Scientist: The target is superoxide dismutase, with this sequence: MNEHYKFSNSPLPYAYDAMEPYIDEKTMWLHHDRHLQTYIDDLNDALAKYPQFQSWSLETLLGNIPRLPQDIQTDVKNNAGGVFNHRFYFENLLNPAPAQPTGQLKEAINKKYGNYQRFKEQFKEEASSVFGSGYAWLVVDDDGQLKIITTKNQDTPVPLEMCPVLNIDVWEHAYYLKHYNLRDDYIDDWFQVVNWDNANDNYEKCL

The starting binder is: MLTEEEKRHVLLDVILEAFELMRENGVDASYAYLFLFEAQFALARGGDDLDEIFERYARRYAPDVEEEIMRLLREARSR

Folding the sequences together gives this model.
Amino acid sequence: MNEHYKFSNSPLPYAYDAMEPYIDEKTMWLHHDRHLQTYIDDLNDALAKYPQFQSWSLETLLGNIPRLPQDIQTDVKNNAGGVFNHRFYFENLLNPAPAQPTGQLKEAINKKYGNYQRFKEQFKEEASSVFGSGYAWLVVDDDGQLKIITTKNQDTPVPLEMCPVLNIDVWEHAYYLKHYNLRDDYIDDWFQVVNWDNANDNYEKCL
Amino acid sequence: MLTEEEKRHVLLDVILEAFELMRENGVDASYAYLFLFEAQFALARGGDDLDEIFERYARRYAPDVEEEIMRLLREARSR
Repeated sequence: MNEHYKFSNSPLPYAYDAMEPYIDEKTMWLHHDRHLQTYIDDLNDALAKYPQFQSWSLETLLGNIPRLPQDIQTDVKNNAGGVFNHRFYFENLLNPAPAQPTGQLKEAINKKYGNYQRFKEQFKEEASSVFGSGYAWLVVDDDGQLKIITTKNQDTPVPLEMCPVLNIDVWEHAYYLKHYNLRDDYIDDWFQVVNWDNANDNYEKCL
Repeated sequence: MLTEEEKRHVLLDVILEAFELMRENGVDASYAYLFLFEAQFALARGGDDLDEIFERYARRYAPDVEEEIMRLLREARSR
């Protein structure tokens, strides 16, 4: 995946039906090929007339919104957020997946939350509680501690100086075709396809 | 009376209700999803385009329930 302008929509590293029966094939290709593509196109449009910012990565853009020209700050925040969040979401999916957290992340989850089942309950509670559309995240905070946070719309942990380990997209477009209003059932199914090895790699990068 | 966040939530509920009406009335899953995507995307940007989006999808794909769909949006915008 490219980190700078002109952003492109890299193919998923798995088939559109790879997450069945947990995430349906039609949602996967529409979510990736249409929804993520729109964020990419709109981000490129926002950056097109400012060559001096075209060498900035997604993370640099998101961490430095106030330094951008005022006329593109909102568009970059929303669309770079959308690109970052969706790429991160798709990268953390795998089927068949490890049944539980792995590596140092497993130890950190056990230490913070007691065990994996208690972690799942707390994470699900936070993801279910998102008012409207957004994400739930597992992050590492400034003190090096795991924390569960929620964000609205396409906001990201990047400007909060929180290092992302894992997210779930709870915008209705992520689940409504299969699950309708049953967000809790979607969250349960999503846990079956979390790439815990990739999440552990993310955790180790936050250390 | 309603905060901006509460207004967006009311409009989100209408988008979801319209999606369900479309599906119940035989609209193909792909077109219903595209309506949901376009409507949610527009709502995140302030929602000014919602009337056009609702009208376009309802008229083309769900004409038998177009009036009901448009009424839901009008009522949500009024209150």

Colleague: All the structures and binding outcomes here are computer predictions, not measurements.

Scientist: What does Leu16→Tyr do in the binder's first helix?

Colleague: Computed binding goes down sharply. Leu16 rests against the target's Glu172 and Tyr176, and with tyrosine there the binder has no reliable placement. The larger ring may not fit the space that leucine fills. The starting design remains the running best.

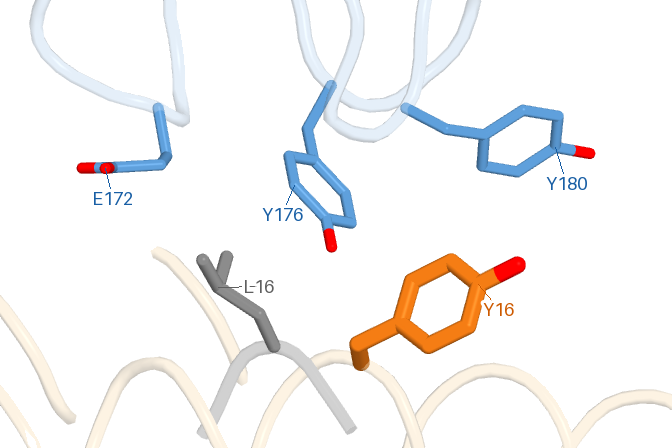
Binder Leu16→Tyr is shown with the old side chain in gray, the new one in orange, and target residues Glu172, Tyr176 and Tyr180 in blue. Dashes in these pictures mark polar contacts in a single prediction; only those that persist from model to model count as bonds in the text.

Scientist: And Ala29→Phe, in the second helix?

Colleague: The calculation strongly disfavors it. Alanine's methyl group lies against the target's Lys26 and Leu177, while the variant has no dependable bound structure. This suggests the proteins come too close here to admit a phenyl ring.

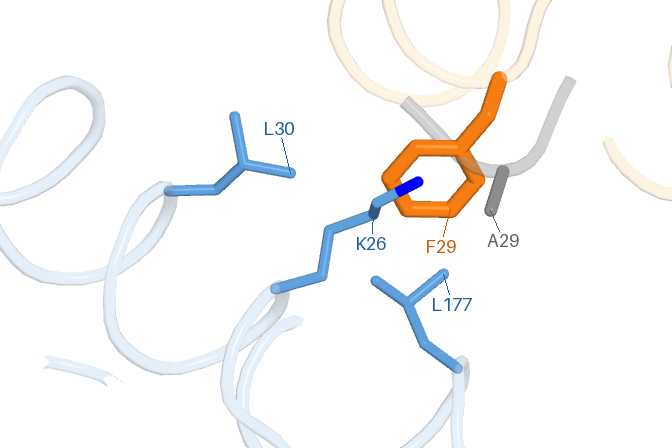
Ala29→Phe appears with target residues Lys26, Leu30 and Leu177.

Scientist: How does His9→Arg/Leu16→Ile fare in the first helix?

Colleague: It is predicted to destabilize the complex greatly. In the running best, His9 touches the target's Phe131, and Leu16 its Glu172 and Tyr176. The variant's contacts are too uncertain to read. Arginine adds length and charge, and isoleucine branches closer to the backbone than leucine, so either could spoil the fit.

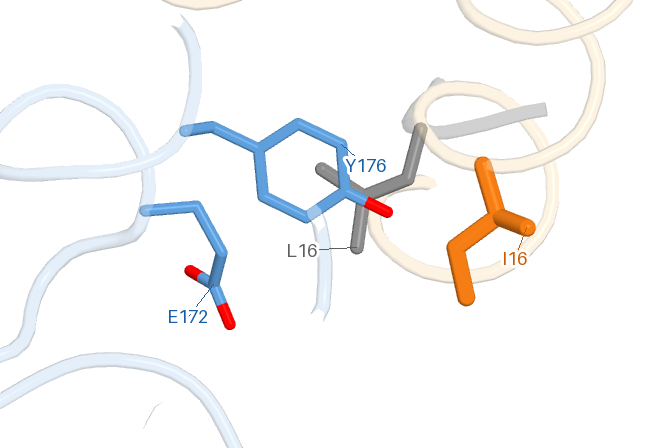
Leu16→Ile is overlaid on the earlier design's pose, beside target Glu172 and Tyr176.

Scientist: What about Asp28→Trp/Leu36→Phe?

Colleague: Computed binding goes far down. Asp28, in a binder loop, only grazes the target's Lys26, while Leu36, in the second helix, lies against target His173. No convincing arrangement emerges with the two aromatic replacements. Crowding is plausible, but it can't be pinned on either one.

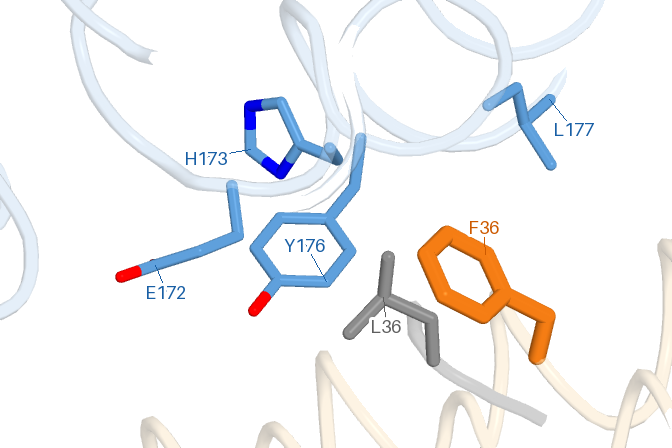
Leu36→Phe is drawn with target Glu172, His173, Tyr176 and Leu177.

Scientist: What happens with Leu16→Gly?

Colleague: It is heavily disfavored by the calculation, and the binder's position becomes uncertain. Glycine has no side chain to cover the target's Glu172 and Tyr176, and it tends to loosen helices. Since tyrosine also fares badly, this position seems to need about the size and shape of leucine.

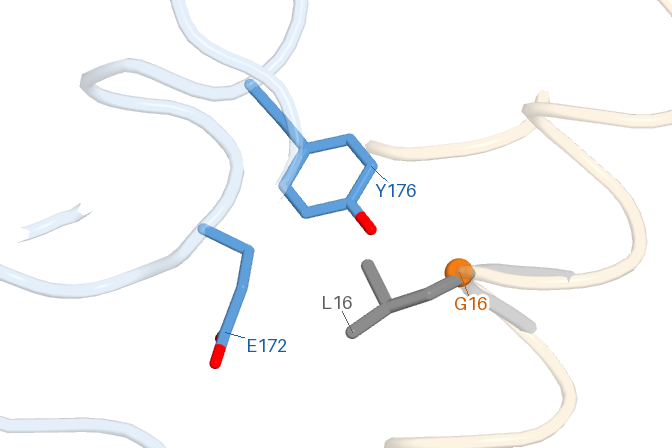
Leu16→Gly is superimposed on the earlier design's pose, with target Glu172 and Tyr176.

Scientist: And Ser30→Val/Gln40→Glu, both in the second helix?

Colleague: Computed binding goes up substantially, and this variant becomes the running best. Ser30 hydrogen-bonds to the target's Lys26, whereas valine offers a nonpolar surface to target Trp29.

At binder position 40, both glutamine and glutamate touch the target's Trp171 and hydrogen-bond to its His173 backbone. Glutamate gives up glutamine's bonds to target Ser133 and Glu172, bonding instead to the Glu172 backbone and the His173 side chain. A carboxylate is a good hydrogen-bond acceptor, which may offset lying against the similarly charged Glu172. The substitutions arrive together, so neither can take sole credit.

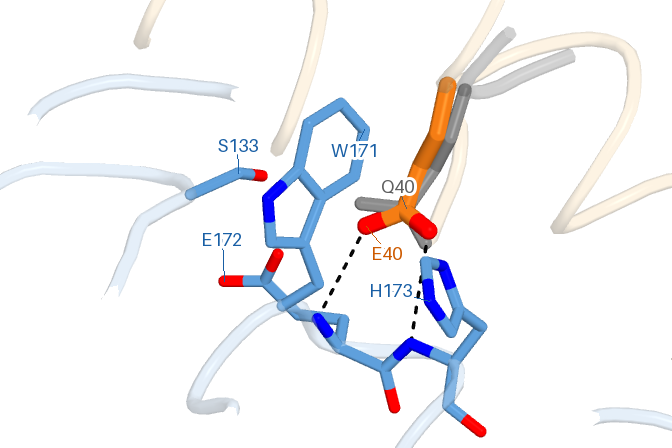
Gln40→Glu is shown among target Ser133, Trp171, Glu172 and His173.

Scientist: With that pair carried forward, what does Leu34→Pro do?

Colleague: A large destabilization of the complex is predicted. Leu34 leans on the target's Arg34, which proline hardly reaches, and the binder's Leu36 also loses contact with target His173. Proline lacks the backbone hydrogen a helix relies on, so it probably distorts this stretch of the second helix.

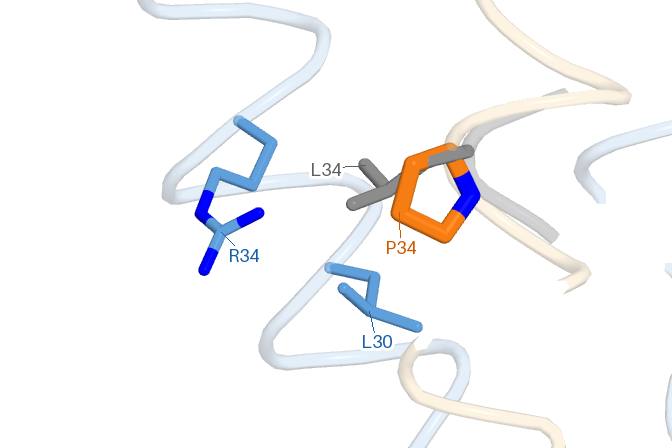
Leu34→Pro appears beside target Leu30 and Arg34.

Scientist: And Leu34→Gly?

Colleague: Computed binding goes down, though less than with proline. Glycine keeps no consistent contact with the target. Losing leucine's contact with target Arg34 could explain the cost, as could a more flexible helix.

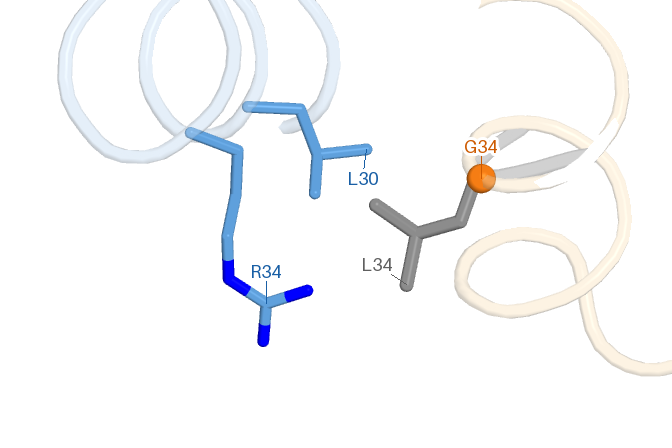
Leu34→Gly is drawn with target Leu30 and Arg34.

Scientist: How about Phe37→Met, a turn further along?

Colleague: The calculation favors it, and it joins the running best. Phenylalanine touches the target's His35 and Thr38, while methionine lies against its Arg34 and His35. Elsewhere, the binder's Glu40 gains a hydrogen bond to target Ser133, and binder Ala44 meets target Trp171. A flexible side chain in place of a rigid ring may let the helix settle more snugly.

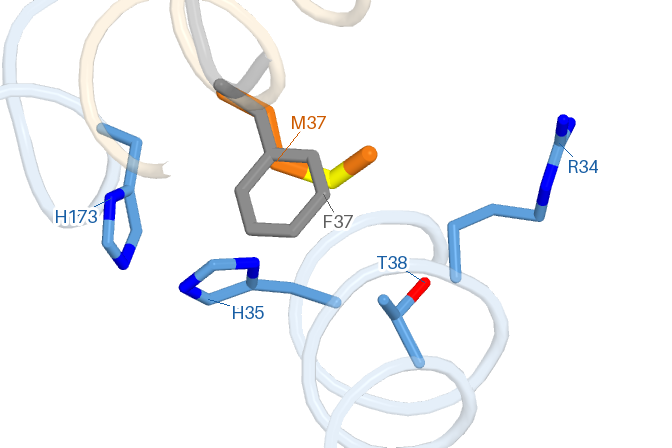
Phe37→Met is shown with target Arg34, His35, Thr38 and His173.

Scientist: What comes of Arg8→Pro/Glu40→Ile?

Colleague: Computed binding goes down steeply, with no trustworthy bound arrangement. Arg8 sits near the target's Lys152, so removing its positive charge might ease repulsion, but proline risks bending the first helix. Isoleucine's side chain cannot make Glu40's hydrogen bonds to target Ser133, Glu172 and His173. Either substitution, or both, could be responsible.

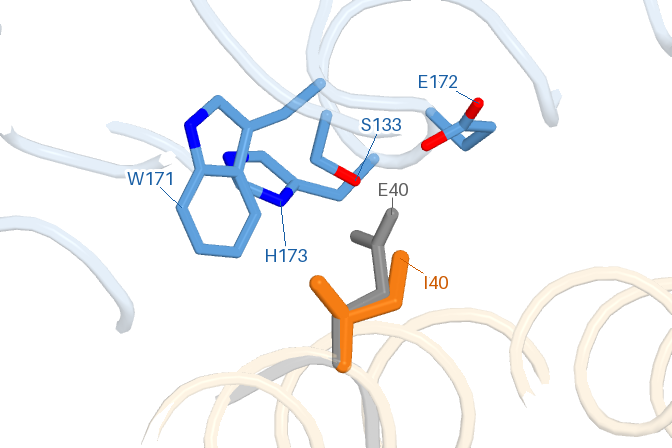
Glu40→Ile is overlaid on the earlier design's pose, among target Ser133, Trp171, Glu172 and His173.

Scientist: And Glu40→Lys by itself?

Colleague: It is predicted to destabilize the complex severely, leaving the binder without a clear placement. A positive charge might seem a natural partner for the target's Glu172, but lysine's charged end cannot accept hydrogen bonds as glutamate does, and it reaches further. I infer that the hydrogen-bond network matters more than simple charge pairing.

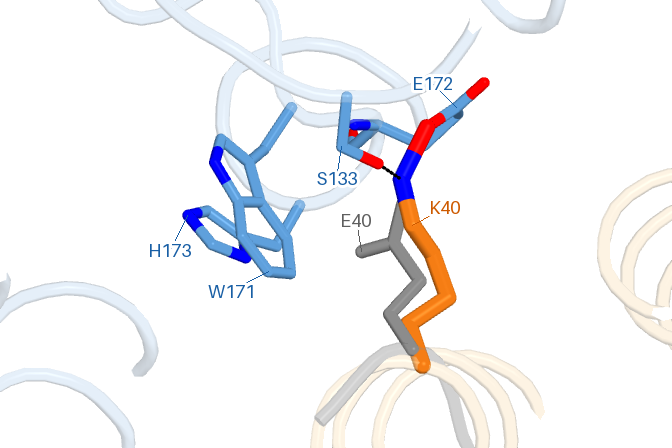
Glu40→Lys appears with target Ser133, Trp171, Glu172 and His173.

Scientist: What does Tyr33→Leu do in the second helix?

Colleague: It is predicted to stabilize the complex, so it is carried forward. Tyrosine touches the target's Leu30 and His173 and hydrogen-bonds to the His173 backbone. Leucine loses that bond, keeps both neighbors and adds target Thr27. The binder's Val30 now also reaches target Lys26 and Leu30, and binder Leu34 reaches that same Leu30, although binder Met37 leaves target Arg34. Closer nonpolar packing around the smaller side chain apparently outweighs the lost bond.

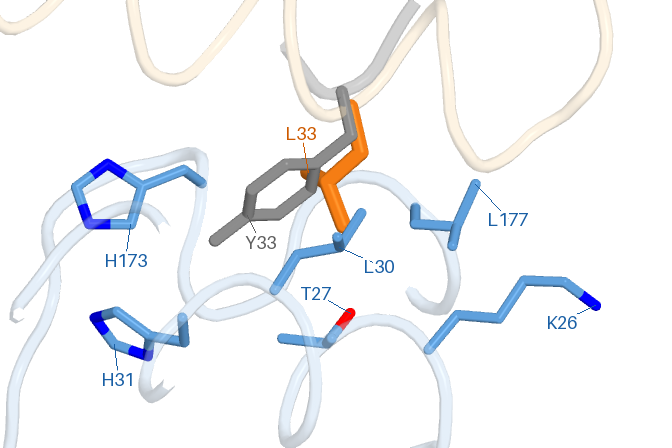
Tyr33→Leu is drawn with target Lys26, Thr27, Leu30, His31, His173 and Leu177.

Scientist: How does Glu20→Asp fare in the first helix?

Colleague: Computed binding is essentially unchanged, and the running best keeps glutamate. Both acids touch and hydrogen-bond to the target's Tyr176. The shorter aspartate loses contact with target Tyr180, which suggests that this particular contact contributes little.

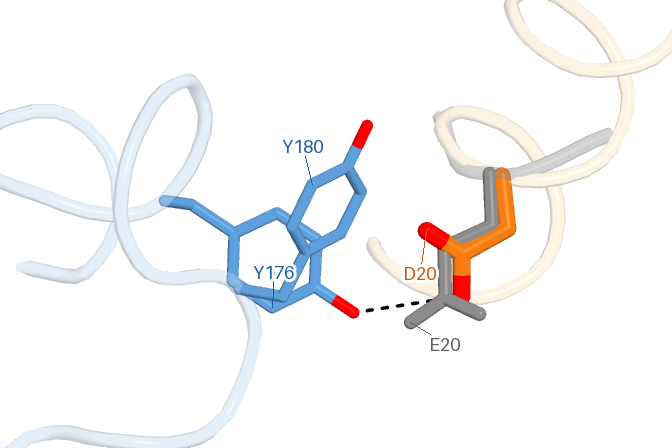
Glu20→Asp is shown beside target Tyr176 and Tyr180.

Scientist: What about Leu34→Tyr?

Colleague: That variant is disfavored by the calculation. Tyrosine keeps leucine's contacts with the target's Leu30 and Arg34 and adds a hydrogen bond to the latter, while the binder's Arg45 loses its bond to target Asn79. The ring may shift the helix a little, though this exchange of bonds doesn't clearly explain the decline.

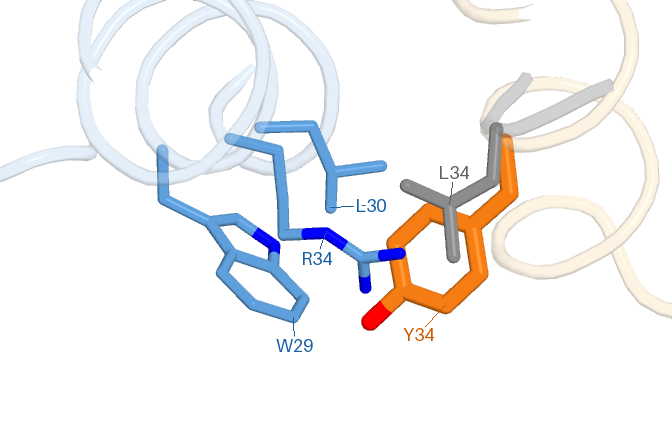
Leu34→Tyr appears with target Trp29, Leu30 and Arg34.

Scientist: And Leu12→Phe, in the first helix?

Colleague: Computed binding goes down. Both side chains lie against the target's Gly132 and Glu172, so the contacts don't account for the difference. A flat ring may simply match that surface less well.

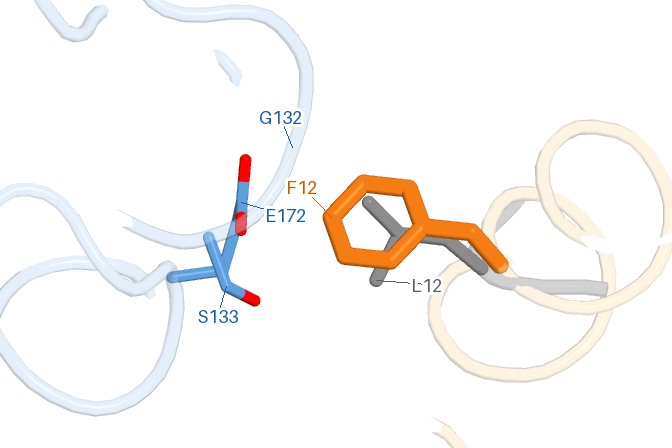
Leu12→Phe is drawn with target Gly132, Ser133 and Glu172.

Scientist: What does Phe41→Leu do in the second helix?

Colleague: The calculation shows no real preference, so phenylalanine stays. Its ring touches the target's His35, Thr38 and Tyr39, whereas leucine reaches only Tyr39. The binder's Arg45 gains a salt bridge to target Asp42, which may make up for the lost packing.

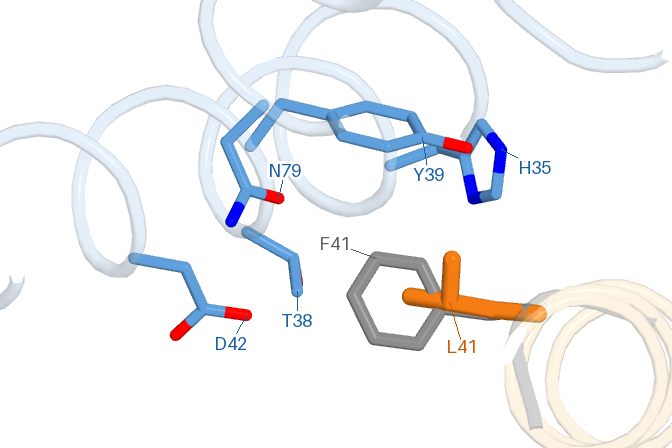
Phe41→Leu is shown with target His35, Thr38, Tyr39, Asp42 and Asn79.

Scientist: Which design ranks best overall?

Colleague: The one carrying Ser30→Val/Tyr33→Leu/Phe37→Met/Gln40→Glu. Its computed binding is far above that of the start, and its interface is predicted with confidence.

Its sequence is: MLTEEEKRHVLLDVILEAFELMRENGVDAVYALLFLMEAEFALARGGDDLDEIFERYARRYAPDVEEEIMRLLREARSR

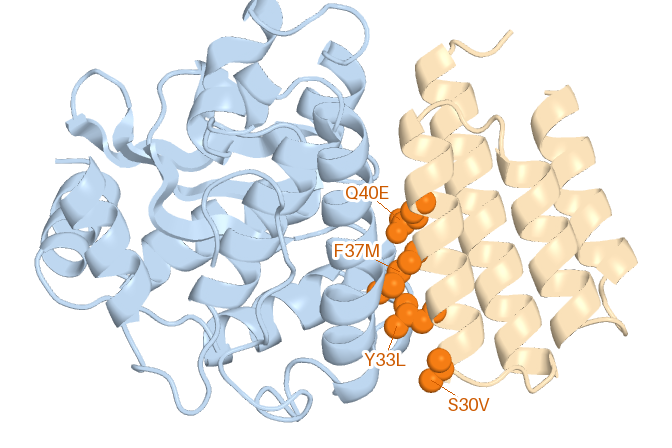
The whole final complex shows the target in pale blue and the binder in pale orange, with side chains that differ from the start as orange spheres.

Scientist: So what does this target want from a binder?

Colleague: The predictions favor two helices that surround a polar anchor with well-fitted nonpolar side chains. The anchor is the binder's Glu40, which hydrogen-bonds to target Ser133, His173 and the Glu172 backbone despite the nearby negative charge.

Along the second helix, they favor modest side chains: alanine at 29 against target Leu177, then valine at 30, leucines at 33 and 34, and methionine at 37, all around target Leu30. Binder Leu36 rests on target His173. The evidence at binder positions 30 and 36 comes only from paired substitutions.

In the first helix, leucine is preferred at 12 and 16, which together cover target Gly132, Glu172 and Tyr176. Binder His9 meets target Phe131, and binder Phe19 meets target Tyr176, Leu177 and Tyr180, though no variant isolates either. There is some freedom at binder position 20, which takes either acid, and at 41, which takes phenylalanine or leucine.

The predictions argue against aromatic rings at binder positions 12, 16, 29, 33, 34 and 37, glycine at 16 or 34, proline within the contacting helices, and lysine at 40. At 33 and 34, they favor leucine even where tyrosine offers an extra hydrogen bond.